Client: Which surface of the target does this minibinder cover?

Consultant: It lies along an exposed strand of the Ig-like V-type domain of human sialoadhesin, reaching the nearby loops and the N-terminus. All structures here are modeled, so read every effect on binding as a prediction rather than a measurement.

Client: The target sequence is: SWGVSSPQDVQGVKGSCLLIPCIFSFPADVEVPDGITAIWYYDYSGQRQVVSHSADPKLVEARFRGRTEFMGNPEHRVCNLLLKDLQPEDSGSYNFRFEISEVNRWSDVKGTLVTVT

The starting binder, 76 residues long, is: MKILIKFKVEVSDDDGNKIIVDIDKKEIINKGFDEEEVKKILKLAEEARKSLGDGEFKVKGKKVELKVIEAEFEEV

This is the structural model for those sequences.
């Protein structure tokens, strides 16, 4: 079944790093012909900014460039995200999306609420 | 603790067909999808509500987009 599991809330300290643990799933009958594109968004349900993009890193918003690292392994259904050099402005919702083909694409609407203090 | 009390999705294809599904009120507004397509879309809408996500899927050989357009939680 379609899904993303990550913490509801995480807290980080300004200037430090924060790892968001994350796993995902999709139906067993879905084929993966060319791998899986992994995308993290900030504020998916609102202004939606790209935080990490495995297929096209140029899409990452300038504010996040060089400060985020996808630490997942899509072949093992791991979607961990590392946020580096946290700023208070990084506070907000972070949402994972994965894309298998032009169809079979899933975005997590729940997300993880990050609070930086 | 938060529980989901309202959940509404809009499902559309590239041909202008559209359906709005309100899972909690058990209401649908269908503009153009046939009966088989509606049944498959309702299953996707239930999964989207259960897992709190949206996306793009294949229904009866064509691409449909499912968007969450309303989600409301109540603090418990």

How do they meet?

Consultant: Binder strand 4 pairs with the target backbone, D54 with target S107 and E56 with target N104 and R105. Their side chains add a hydrogen bond to target Y44 and a salt bridge to target R97, respectively. Binder F57 rests against target W2 and W106, which helix 1 also touches.

Client: What does the first round, K58L/K63S, do?

Consultant: The predicted effect is strongly negative. Both lysines, on strands 4 and 5, lean on target V103, and without them no reliable complex emerges. Their long side chains or their charges may matter, but the two changes cannot be separated. The starting design remains the baseline.

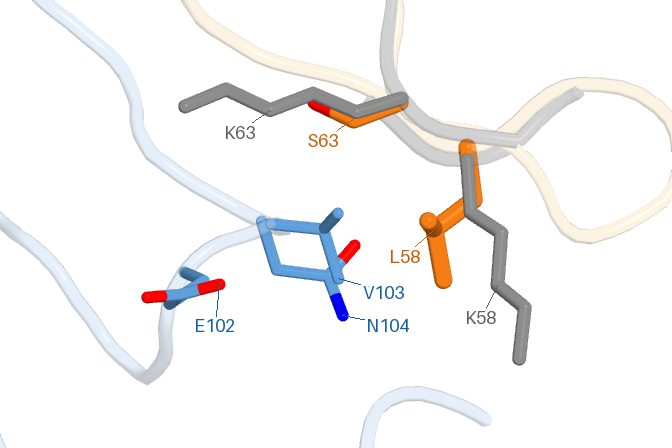
K58L/K63S is overlaid on the earlier pose near target E102, V103 and N104, with old side chains gray, new ones orange and target residues blue. Each close-up shows one of several predicted models, with close polar atoms joined by dashes; only those that persist from model to model count as bonds in the text.

Client: And D54W/F57V, both on strand 4?

Consultant: That too has a large negative predicted effect, and is dropped. The binder has no dependable placement. Tryptophan removes the acid that bonds to target Y44, and valine may be too short to span target W2 and W106.

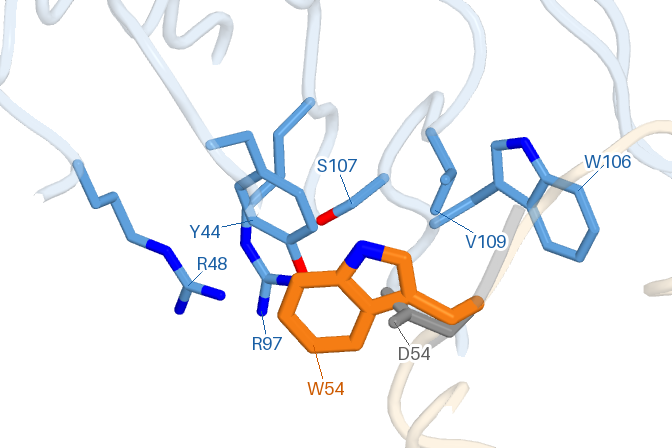
D54W is laid onto the earlier pose beside target Y44, R97 and S107.

Client: What about F57L/A71M?

Consultant: Here the predicted effect is positive, and both changes enter the baseline. L57 still touches both target tryptophans, while M71 on strand 5 reaches target V109, where alanine has no steady contact. Binder L52 gains a backbone bond to target K110 and D54 meets V109, though S51 loses target W106 and K58 loses V103. Either hydrophobic change could be responsible.

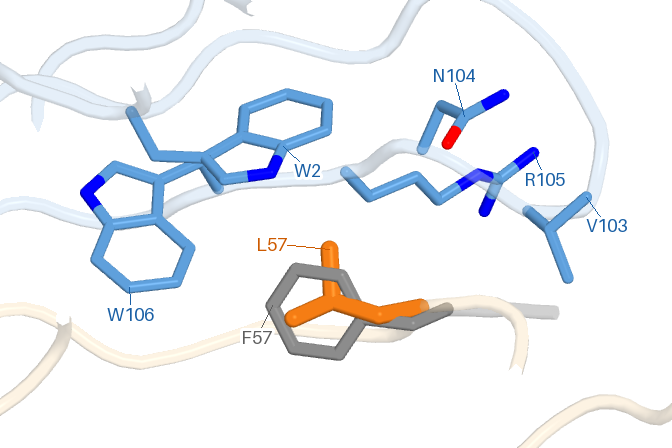
F57L is shown with target W2, R105 and W106.

Client: How does A48M/L52D compare with that baseline?

Consultant: Its predicted effect is sharply negative. On helix 1, M48 presses against target W106, which alanine only grazes. In the loop, D52 keeps leucine's backbone bonds to target V109 and K110 and its contact with K110. These contacts do not explain the loss.

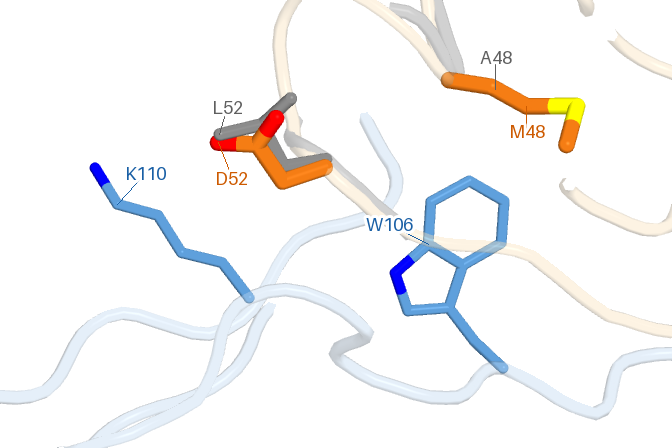
A48M/L52D appears with target W106 and K110.

Client: What happens with K2Q/G55D?

Consultant: A large negative effect is predicted. K2 on strand 1 only brushes target Q8, and G55 on strand 4 only brushes target R105 and W106, yet the variant finds no convincing pose. The paired strand may lack room for a side chain at 55, though K2Q could contribute.

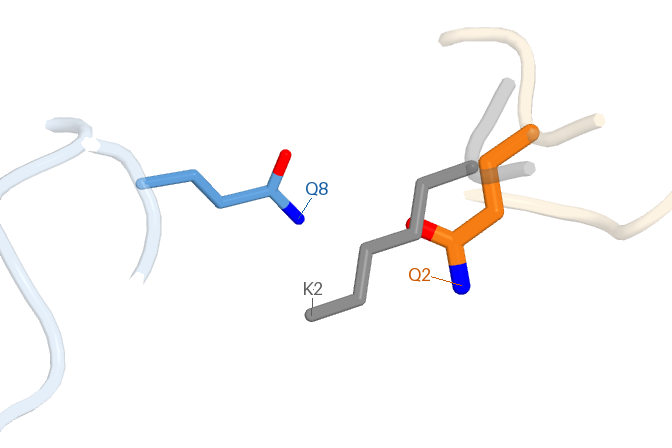
K2Q is overlaid on the earlier pose beside target Q8.

Client: And D54L/E56A?

Consultant: The predicted effect is strongly negative, with no trustworthy complex. Neither new side chain can replace the acids' hydrogen bond to target Y44 or salt bridge to target R97, which suggests that backbone pairing needs this polar support.

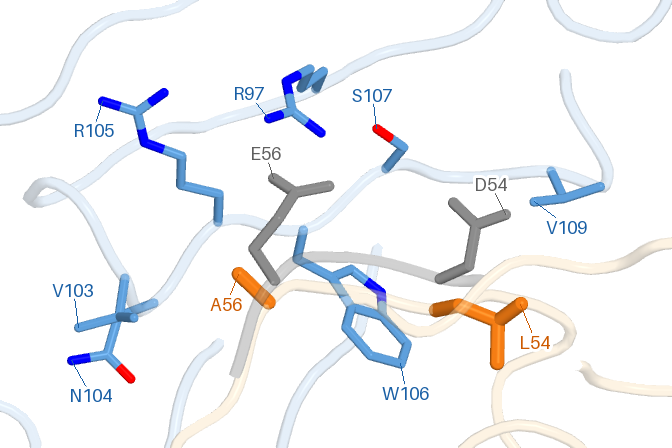
D54L/E56A is laid onto the earlier pose near target R97, R105 and S107.

Client: What does E56K/K63A give?

Consultant: It gives a heavily negative predicted effect and an uncertain placement. Lysine at 56 replaces the partner of target R97 with a like charge, probably repelling it. Alanine at 63 also removes most of a side chain that touches target V103.

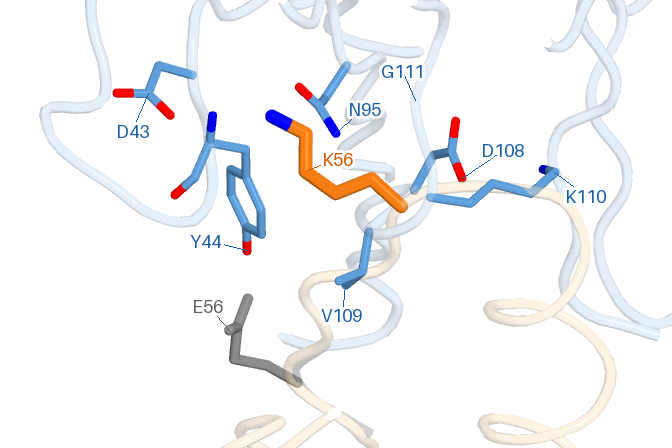
E56K is superimposed on the earlier pose, with target Y44, D108 and K110 drawn.

Client: How about E47D/D54E?

Consultant: The predicted effect is positive, so both join F57L/A71M in the baseline. On helix 1, the shorter D47 still touches target S1 and W2 and bonds to the W2 backbone. The longer E54 keeps its hydrogen bonds and now also lies against target Y44. Binder A48 settles onto target W106, K58 regains V103, and S51 moves its hydrogen bond from the backbone of target W2 to that of V4. Adjusting reach while keeping charge may seat the binder better, but neither change earns the credit alone.

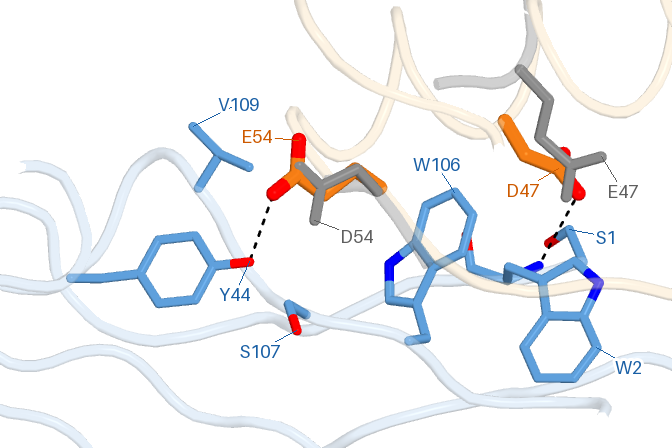
E47D/D54E is shown with target S1, W2, Y44 and V109.

Client: From there, what does A48M/L57W do?

Consultant: Its predicted effect is strongly negative. A48 and L57 both touch target W106, and L57 also touches W2. Enlarging both may crowd that shared space, though there is no reliable pose to confirm it.

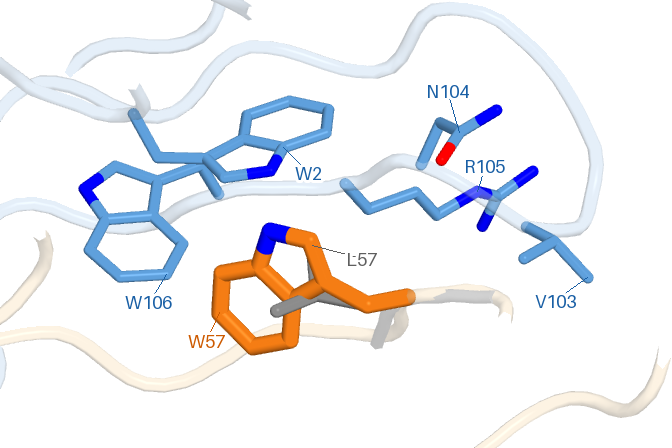
L57W is overlaid on the earlier pose near target W2 and W106.

Client: And the round with A48K/E54F?

Consultant: The prediction is a large negative effect, with no settled complex. Lysine brings bulk and charge to where alanine meets target W106, and phenylalanine cannot make glutamate's hydrogen bond to target Y44. Either could hurt.

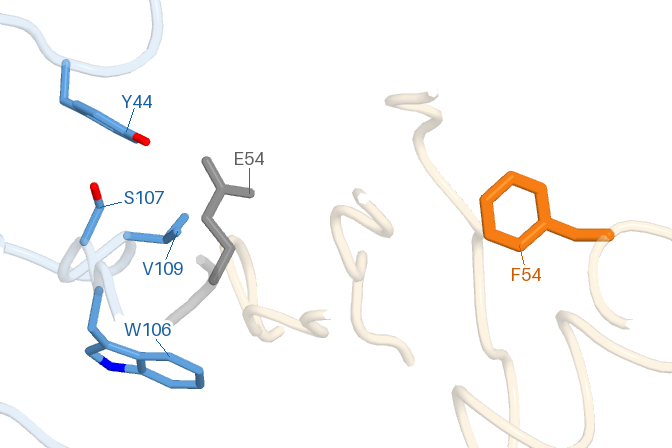
E54F is laid onto the earlier pose beside target Y44 and V109.

Client: What comes of E54W/L57F?

Consultant: A strongly negative effect is predicted. W54 keeps the hydrogen bonds to target Y44 and S107 and adds packing against S107, while F57 touches both target tryptophans, as leucine does. Helix 1 trades contacts, however: D47 stops resting on target W2, A48 leaves W106, and S51 exchanges V4 for W2, W106 and K110. The larger rings may disturb the helix's fit even while their own contacts survive.

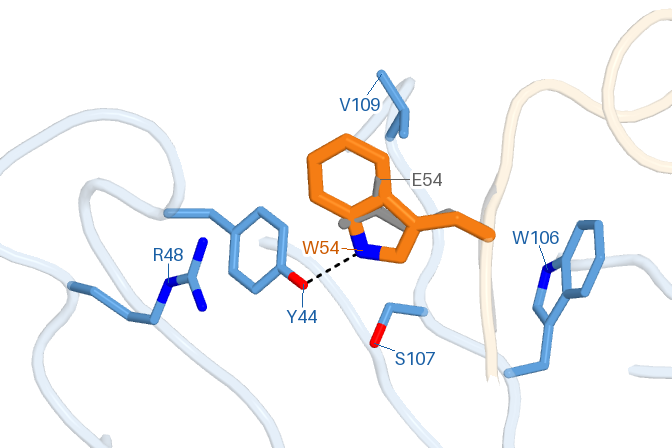
E54W appears among target Y44, S107 and V109.

Client: How does D47S/E54Y fare?

Consultant: The predicted effect is steeply negative, and the binder cannot be placed with confidence. It gives up one acid at target S1 and W2 and another at Y44, so it may be losing two anchors at once.

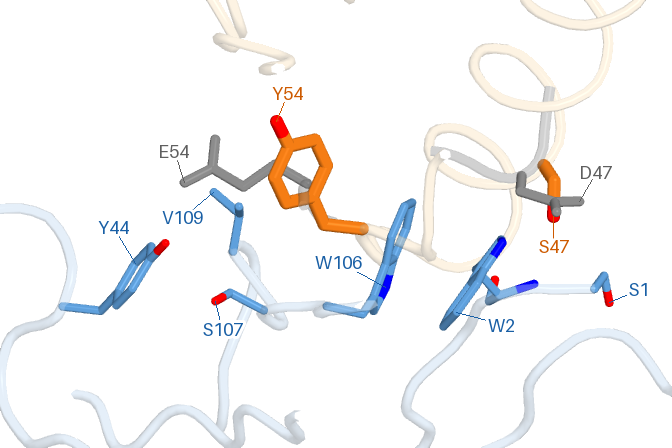
D47S/E54Y is overlaid on the earlier pose near target S1, W2 and Y44.

Client: What about E54G/G55D?

Consultant: That has a large negative predicted effect and no dependable pose. Glycine removes the side chain that meets target Y44 and V109. Neighboring strand residues point opposite ways, so an acid at 55 probably cannot stand in for it.

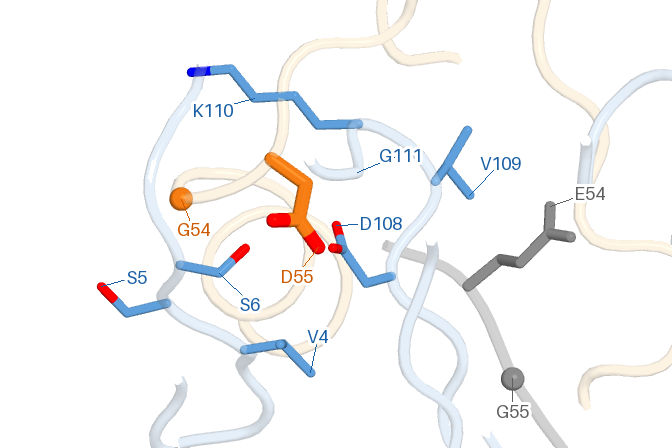
E54G/G55D is superimposed on the earlier pose, with target V4, V109 and K110 drawn.

Client: And E56L/K58Q?

Consultant: The effect is predicted to be strongly negative, again without a reliable complex. Leucine cannot form the salt bridge to target R97, a plausible cause, although glutamine also replaces a lysine resting on target V103.

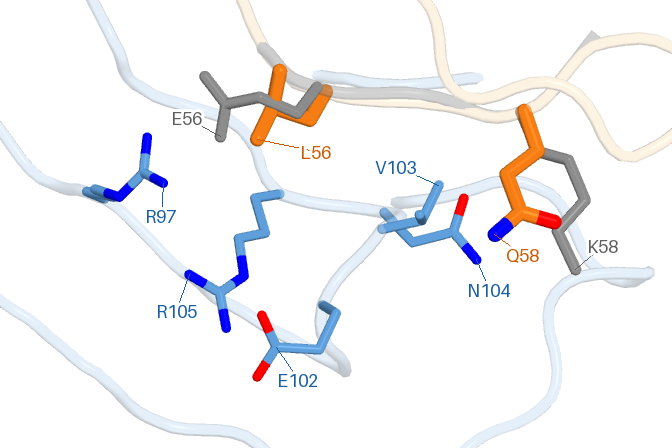
E56L/K58Q is laid onto the earlier pose near target R97, V103 and R105.

Client: What does E35K/E54D do?

Consultant: The predicted effect is about neutral, so the baseline stands. Position 35 on helix 1 makes no steady target contact with either residue. D54 keeps the backbone bond to target S107 and touches V109, but loses Y44. That hydrogen bond therefore seems dispensable here, and an acid at 54 may matter more than this particular contact.

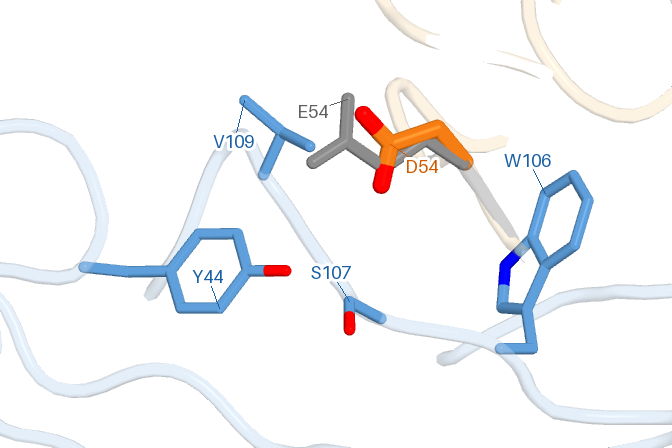
E54D is shown with target Y44, S107 and V109.

Client: And A48V/E54M?

Consultant: The predicted effect is strongly negative, leaving the placement unresolved. Branched valine may fit less well than alanine against target W106, and methionine offers roughly glutamate's reach toward target Y44 without its charge.

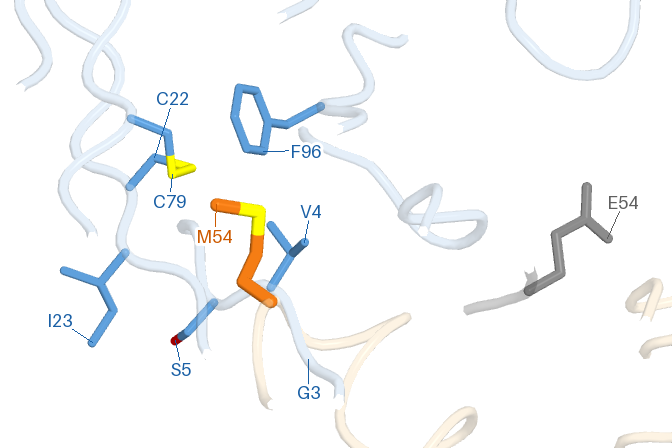
E54M is overlaid on the earlier pose, with target V4, C22 and F96 drawn.

Client: Which design comes out best overall?

Consultant: The one carrying E47D/D54E/F57L/A71M, which is predicted to be far better than the start and has a confidently modeled interface. Its sequence is: MKILIKFKVEVSDDDGNKIIVDIDKKEIINKGFDEEEVKKILKLAEDARKSLGEGELKVKGKKVELKVIEMEFEEV

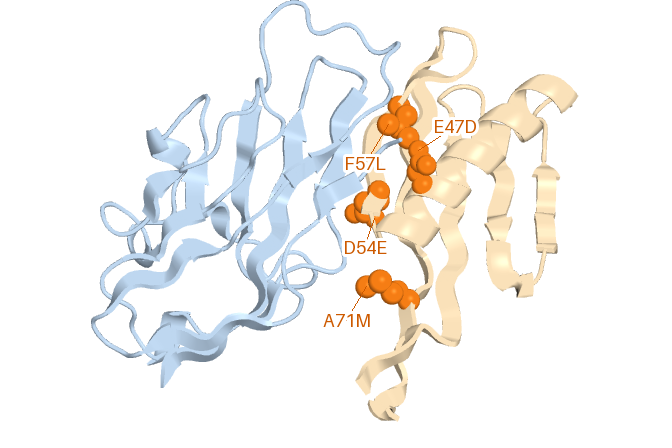
The final complex shows the target in pale blue and the binder in pale orange, with side chains that differ from the start as orange spheres.

Client: So what does this target want from a binder?

Consultant: The predictions favor backbone pairing from binder positions 52, 54 and 56 along the target stretch from N104 to K110. They favor glutamate at 56 facing target R97, glutamate or aspartate at 54 near target Y44, and an acid at 47 by the target's N-terminus, with S51 bonding to the backbone nearby.

Around target W2 and W106, they prefer modest hydrophobic residues, leucine at 57 and alanine at 48. The best design also has leucine at 52, glycine at 55, methionine at 71 against target V109, and lysines at 58 and 63 against target V103.

They disfavor removing those acids or lysines, enlarging 48, putting valine or tryptophan at 57, and placing aspartate at 52 or 55. Because the changes all come in pairs, each preference at a single position remains an inference.